How does a small protein grip a surface where charged side chains surround a patch of alanine and glycine? This site on 2-iminobutanoate/2-iminopropanoate deaminase poses that problem: its charges are already well served by water, and its smallest residues offer little to hold.

Target sequence: MTQRRVILSGSTFEEQIGYARAVVDGDRVYVSGTTGFDYTAMTISDDVVEQAEQCLRNIEAALAEAGCTFDDVVRVRYLLPDRADFEPCWPVLRRRFGTVRPAATMLECGLADPRMKIEIEVDARRTAG

Starting design, a 63-residue minibinder: SIQRERNLHLIEEFRAFLAKAEPGSLPYMLAALERGERNAADDPEIQAGFRELADEARRRMAQ

This is the structural model for those sequences.
């Protein structure tokens, strides 16, 4: 098992600190911590629920590029500066994870950018049929 | 509906990446598109969207 490739989003951080948007290693996909930044509009919402929606859209793009979907996710981590913001996100999270039911962890912790109210990290195992 | 909106976004994402996909990812993309097609049996428009992309993935794999 030596085939390994990276998915890059063109973020300046990817080059400056040496990380990738995602790593694809055989059937395993590791998506980096993802915030609710809207790279099309170059904005971020003030609302944690809208940030969670955007996180999941950004993650879906990385998964699709790797050839998989949220149905392939096996682990999720939620990182929030304010744990009170987690429960408001539950309906959004349930819509995406309610069937696949990945192993999950939630942490209250600071994030690199003070505008970010939630960051989401997933690991997936893709199938080729 | 919520499921329909999710499926439309997924179709858009796969359409964006399919044309430039690494060949090694094509079998995985095809499997995901085929699951989408099966799971959308009650929505002919969504089913057709997944089917169209699955057909494209098959053509890419035949090249």
């Amino acid at each position: 098992m030596t085939q390994r490739r990276v998915i890059l989003s063109g973020s300046t951080f990817e080059e400056q600190i040496g990380y990738a948007r995602a790593v694809v290693d055989g059937d395993r996909v590791y998506v980096s911590g993802t915030t609710g930044f809207d790279y099309t509009a170059m904005t971020i919402s003030d609302d944690v629920v809208e940030q969670a929606e955007q996180c999941l859209r950004n993650i879906e793009a990385a998964l699709a590029e790797a050839g998989c979907t949220f149905d392939d996710v096996v682990r999720v981590r939620y990182l929030l500066p304010d744990r009170a913001d987690f429960e408001p996100c539950w309906p959004v999270l349930r819509r995406r994870f309610g069937t696949v039911r990945p192993a999950a962890t939630m942490l209250e912790c600071g994030l690199a950018d003070p505008r970010m109210k939630i960051e989401i990290e997933v690991d997936a195992r893709r199938t080729a049929g | 509906s919520i499921q329909r909106e999710r499926n439309l976004h997924l179709i858009e994402e796969f359409r964006a990446f399919l044309a430039k996909a690494e060949p090694g990812s094509l079998p995985y993309m095809l499997a995901a598109l085929e699951r989408g097609e099966r799971n959308a049996a009650d929505d002919p428009e969504i089913q057709a969207g997944f089917r169209e992309l699955a057909d494209e993935a098959r053509r890419r794999m035949a090249q």

Each variant is made from the best design so far and compared with it, and all mutations are in the binder. The structures and the changes in binding are computed, with nothing measured at the bench.

## Ala31Asn

What does Ala31Asn do in the binder's second helix?

Prediction: The variant ranks higher. Alanine contacts only the target's Ala128, while asparagine lies against Thr127, Ala128 and Gly129 and hydrogen-bonds to the Thr127 backbone. An amide plausibly suits this loop's available backbone groups. Binder Arg35 also gains a hydrogen bond to target Thr69, and Asn31 is carried forward.

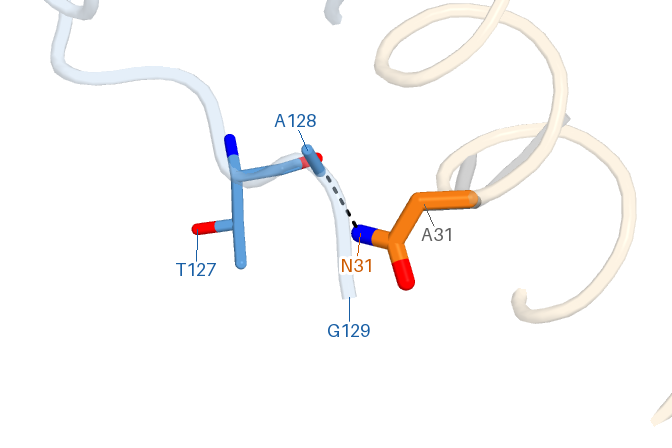
Ala31Asn, with the old side chain gray, the new one orange, and target Thr127, Ala128 and Gly129 blue. The close-ups each come from a single predicted structure, whose polar contacts are dashed; the discussion ignores those that don't recur across predictions.

## Leu10Arg and Glu22Asp

What happens with Leu10Arg in the first helix and Glu22Asp in the following loop?

Prediction: The pair makes a poorer predicted binder. Arg10 keeps leucine's contact with target Thr69 and forms a salt bridge to Asp71, but leaves Glu60. The shorter Asp22 loses glutamate's contact with target Arg5. Either mutation could be responsible.

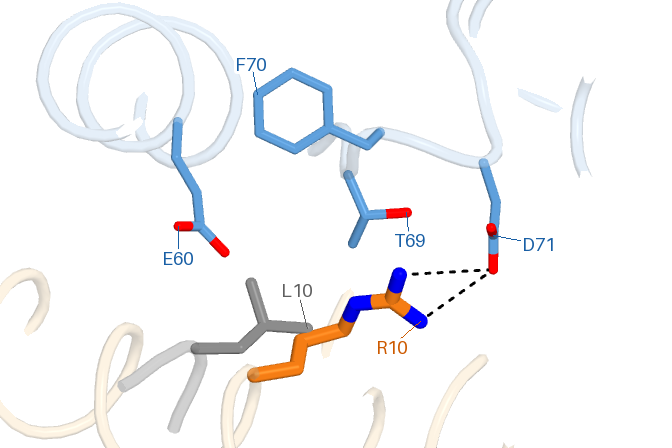
Leu10Arg beside target Glu60, Thr69 and Asp71.

## Glu13Ser

Does Glu13Ser, in the first helix, make a difference?

Prediction: The ranking is essentially unchanged. Glutamate rests on target Ala61, whereas serine only grazes Ala61 and Ala64, suggesting that the original contact contributes little. Glu13 stays.

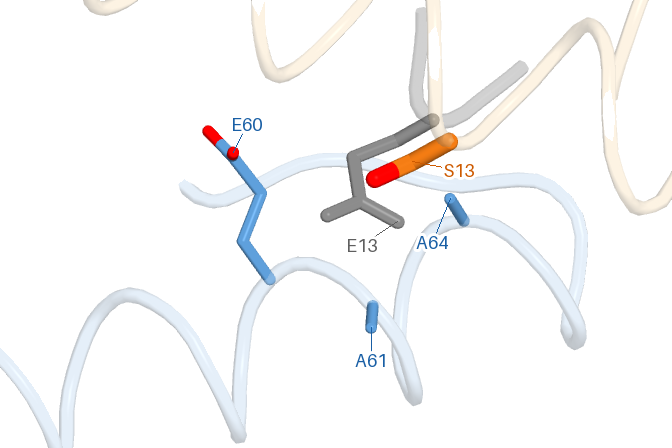
Glu13Ser near target Glu60, Ala61 and Ala64.

## Asn31Gln

What if Asn31Gln lengthens the amide side chain by one carbon?

Prediction: This is a predicted loss. Glutamine still meets target Thr127 and Ala128, but gives up the backbone hydrogen bond and the Gly129 contact. The amide's placement appears to matter.

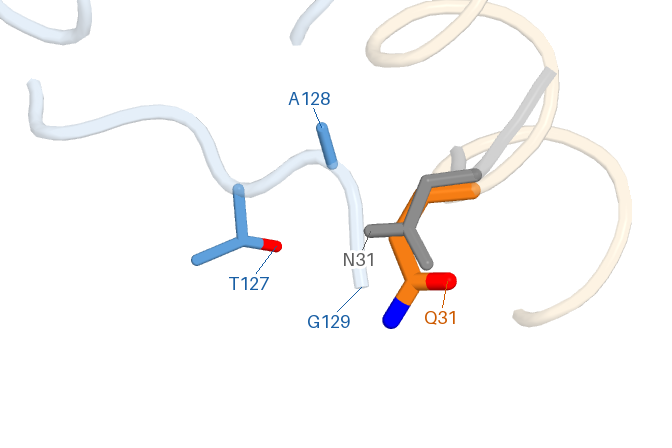
Asn31Gln against target Thr127, Ala128 and Gly129.

## Gly24Asp

How does Gly24Asp fare near the start of the second helix?

Prediction: It ranks about level and is not kept. Glycine only brushes target Arg126, while aspartate forms a salt bridge with Arg5. The attraction may merely repay the cost of taking water away from both charges.

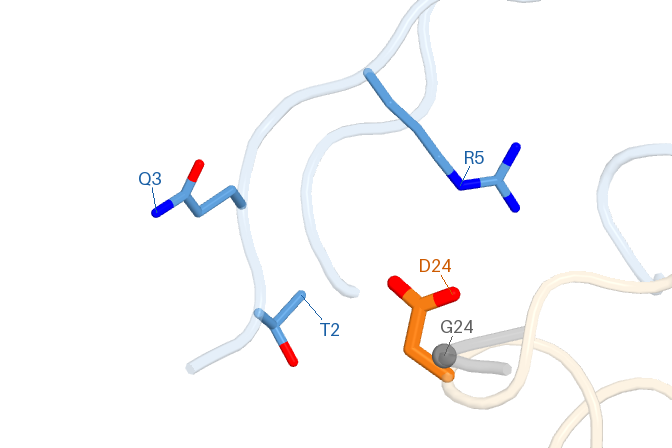
Gly24Asp with target Thr2, Gln3 and Arg5.

## Ala32Leu

What comes of enlarging a second-helix side chain with Ala32Leu?

Prediction: The variant ranks far lower. Alanine sits lightly against target Gly67 and Thr69, and with leucine the binder cannot be reliably placed. Crowding is a reasonable guess, though there are no new contacts to confirm it.

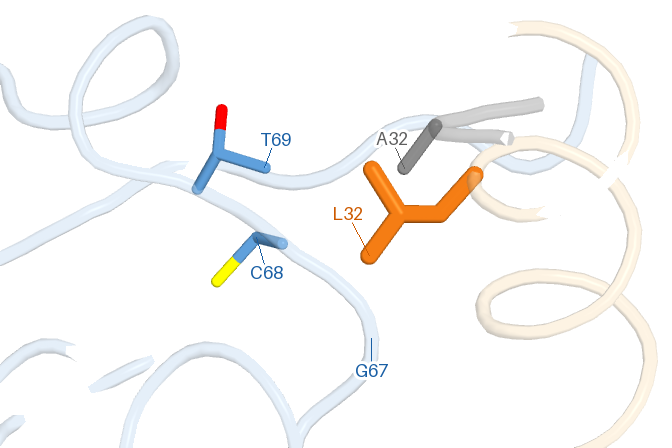
Ala32Leu near target Gly67, Cys68 and Thr69.

## Glu13Trp

How does the first helix respond to a large ring, with Glu13Trp?

Prediction: Predicted binding holds steady. Tryptophan extends the contact from target Ala61 to Arg57 and Glu60, but covering these charged neighbours apparently adds little. The mutation is set aside.

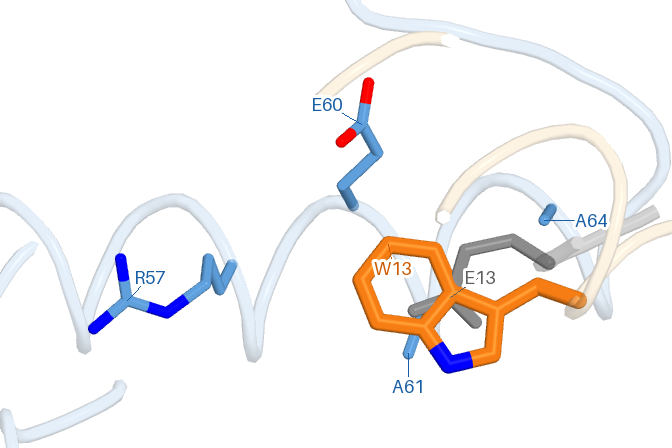
Glu13Trp alongside target Arg57, Glu60 and Ala61.

## Pro27Leu

What is the effect of Pro27Leu, early in the second helix?

Prediction: It gives a poorer predicted binder. Proline scarcely reaches target Thr127 and Ala128, while leucine settles against Ala128. The contacts do not explain the loss, although proline's rigidity might help shape this turn of the helix.

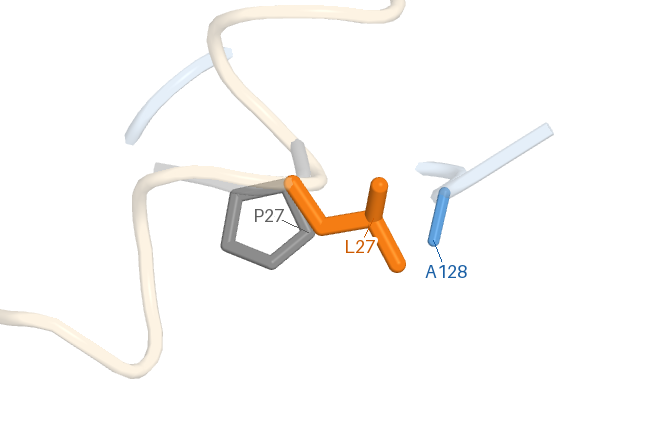
Pro27Leu next to target Ala128.

## Phe17Ala

What happens when Phe17Ala removes a ring from the first helix?

Prediction: The result is a predicted gain, and Ala17 is carried forward. Alanine retains the ring's contacts with target Ala64 and Glu65 but loses Ala61. Meanwhile, binder Lys20 forms a salt bridge with target Glu65, perhaps because the smaller neighbour leaves it room. The gain comes despite binder Ile2 losing touch with target Arg95 and binder Arg35 losing its hydrogen bond to target Thr69.

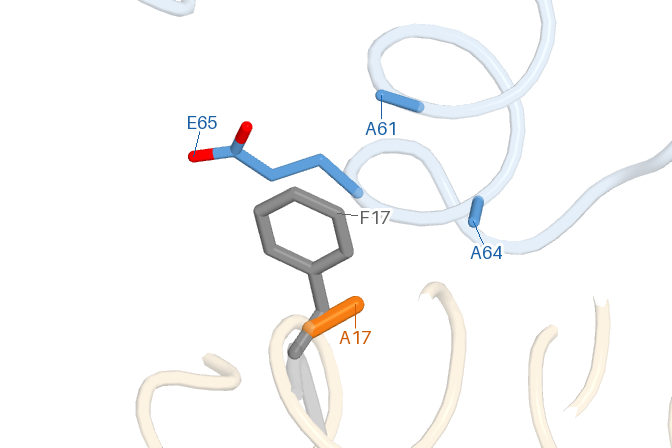
Phe17Ala facing target Ala61, Ala64 and Glu65.

## Ala32Lys

How does a flexible, charged side chain fare, with Ala32Lys?

Prediction: The predicted loss is large. Alanine skims target Gly67, Cys68 and Thr69, and lysine yields no dependable model of the complex. Since leucine behaves similarly, size is the likelier problem than charge.

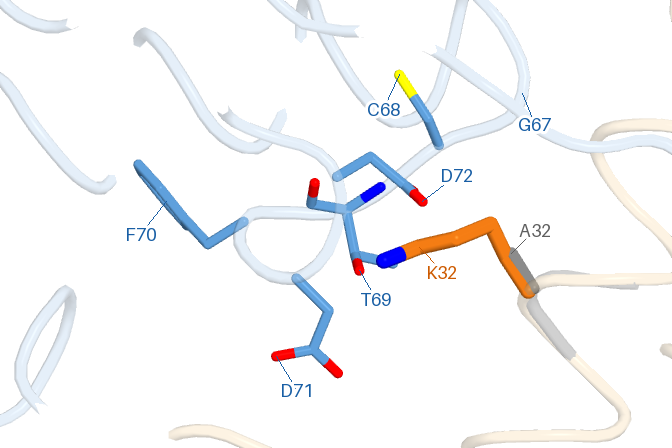
Ala32Lys overlaid on the earlier design's pose, near target Gly67, Thr69, Asp71 and Asp72.

## Arg6Met

What does removing a first-helix charge with Arg6Met do?

Prediction: It makes a far poorer predicted binder. Arg6 lies close to the target's like-charged Arg95 and Arg96, but also forms a salt bridge with Glu53. Methionine can make no such bridge, though without a trustworthy bound structure the cause remains uncertain.

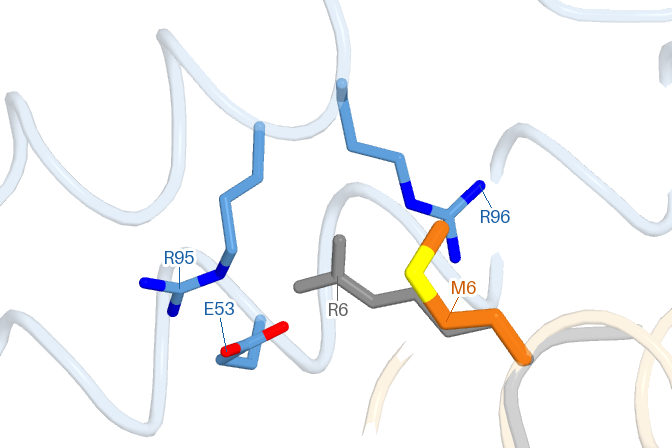
Arg6Met overlaid on the earlier design's pose, with target Glu53, Arg95 and Arg96.

## Arg6Lys and Glu13Asn

What about Arg6Lys together with Glu13Asn?

Prediction: The pair ranks about the same and is not kept. Lysine loses the bridge to target Glu53 and only grazes Arg95. Asn13 keeps the contact with target Ala61 and adds a hydrogen bond to Glu60. Lost attraction, eased repulsion and the new bond may offset one another.

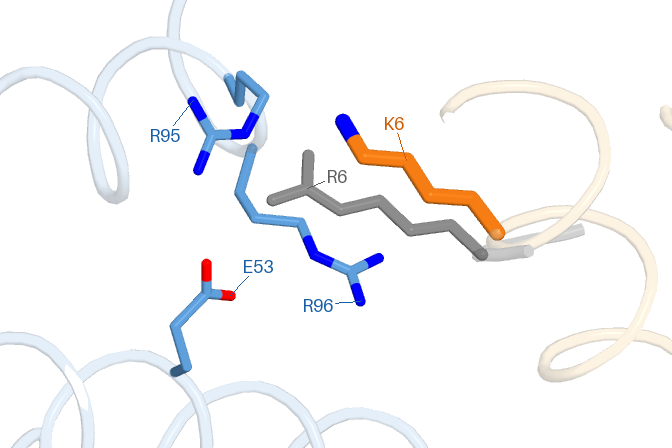
Arg6Lys near target Glu53, Arg95 and Arg96.

## Tyr28Gln

What follows when Tyr28Gln swaps a second-helix ring for an amide?

Prediction: The ranking falls sharply. Tyrosine hydrogen-bonds to target Asp27 and nestles against Gly67, Arg126, Thr127 and Ala128, spanning three loops. The glutamine variant has no reliable bound arrangement, plausibly because a thin, flexible chain cannot replace that broad surface.

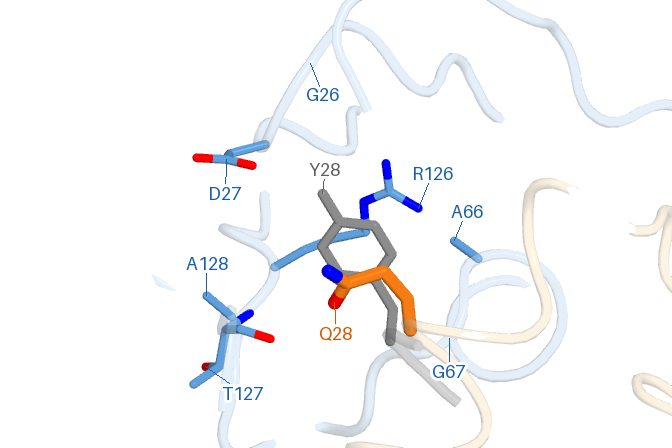
Tyr28Gln overlaid on the earlier design's pose, among target Asp27, Gly67 and Arg126 to Ala128.

## Tyr28His

How does a different ring compare, with Tyr28His?

Prediction: This variant also ranks far lower. Histidine touches target Gly67 and Arg126 and hydrogen-bonds to Arg126 and the Thr127 backbone, but loses Asp27 and Ala128. Binder Asn31 also stops packing against target Thr127 and Ala128. The new hydrogen bonds apparently cannot make up for the looser fit.

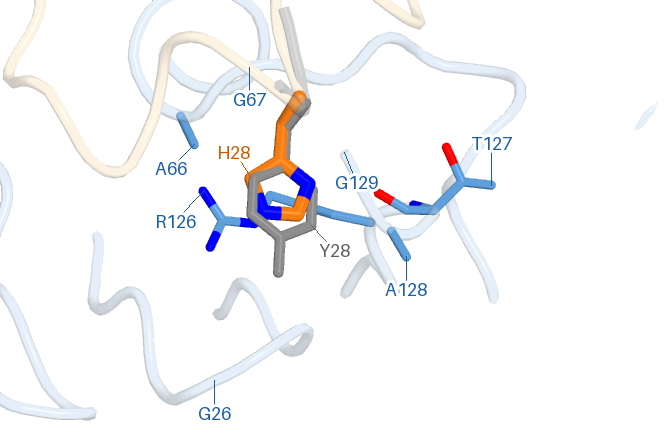
Tyr28His among target Gly67, Arg126, Thr127 and Ala128.

## Asn31Ala

With Ala17 now in place, what does the reversal Asn31Ala do?

Prediction: It ranks lower. Alanine keeps only the contact with target Ala128, losing Gly129 and Thr127 along with the backbone hydrogen bond. This supports the idea that the bond helps, and Asn31 stays.

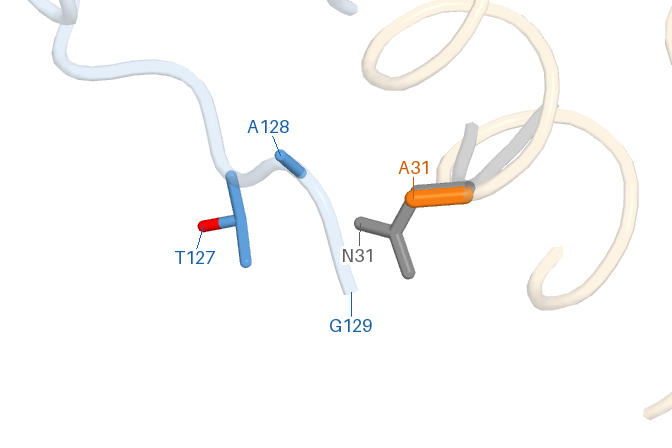
Asn31Ala beside target Thr127, Ala128 and Gly129.

## Arg6Glu and Glu13Ser

What happens when Arg6Glu is combined with Glu13Ser?

Prediction: The variant is a better predicted binder, and both mutations are carried forward. Glu6 gives up the bridge to target Glu53 but forms salt bridges with Arg95 and Arg96, replacing repulsion with attraction. Binder Ile2 regains its contact with target Arg95, while Ser13 loosens the contact with target Ala61. Glu13Ser alone is neutral in an earlier design, so Glu6 is the likelier contributor, although it is not tested separately.

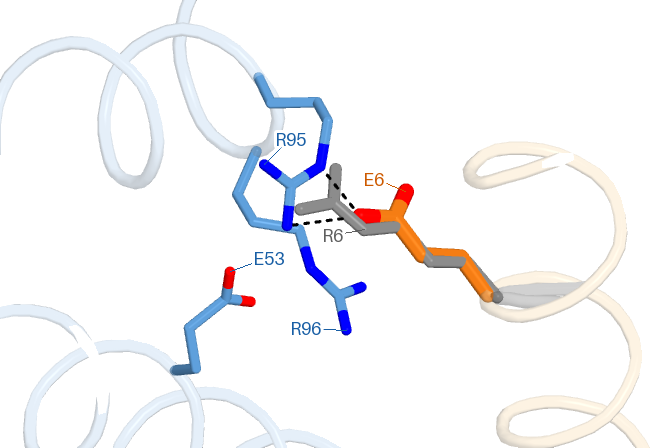
Arg6Glu with target Glu53, Arg95 and Arg96.

## Tyr28Phe

What changes when Tyr28Phe removes the ring's hydroxyl?

Prediction: There is no clear predicted gain or loss. Phenylalanine lacks the hydrogen bond to target Asp27 but preserves the packing against Gly67, Arg126, Thr127 and Ala128. The six-membered ring therefore seems to do most of the work. Tyr28 stays.

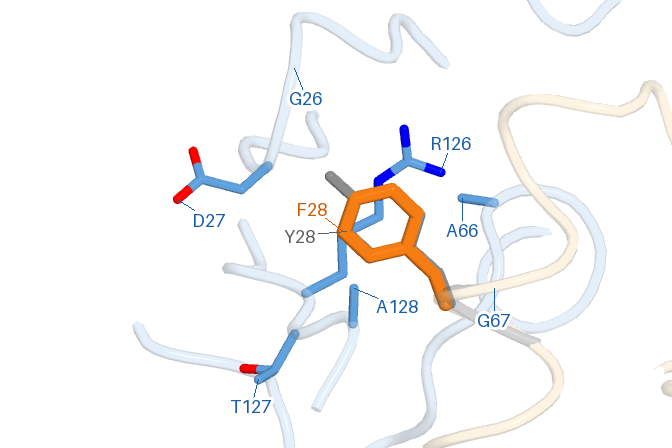
Tyr28Phe among target Asp27, Gly67 and Arg126 to Ala128.

## What this target wants

The best design overall carries Arg6Glu, Glu13Ser, Phe17Ala and Ala31Asn. It ranks far higher than the start, and its interface is modelled with confidence.

Final sequence: SIQREENLHLIESFRAALAKAEPGSLPYMLNALERGERNAADDPEIQAGFRELADEARRRMAQ

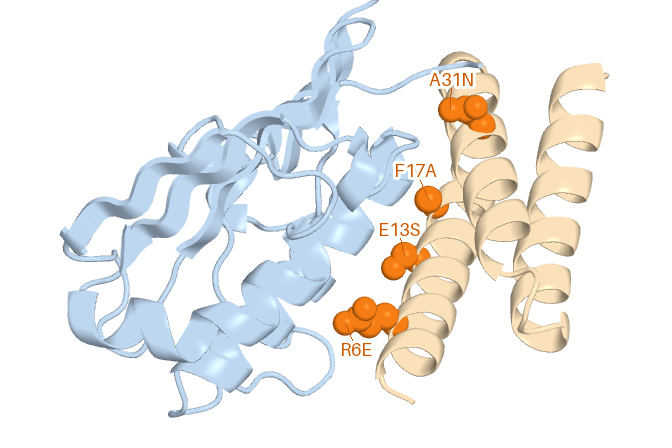
The final complex, with the target pale blue, the binder pale orange and side chains that differ from the start as orange spheres.

On the binder's first helix, the predictions favor glutamate at position 6, facing target Arg95 and Arg96, and a small residue at 17, with nearby Lys20 reaching target Glu65. Position 13 tolerates both small and large side chains. Binder Leu10, Phe14 and Met29 supply nonpolar packing, and binder Arg35 pairs with target Asp72, though none of these is varied alone.

On the second helix, the predictions favor proline at 27, a six-membered aromatic ring at 28, asparagine at 31 to meet the target's backbone, and a side chain as small as alanine at 32. They argue most strongly against bulk at 32, glutamine or histidine at 28, and methionine at 6.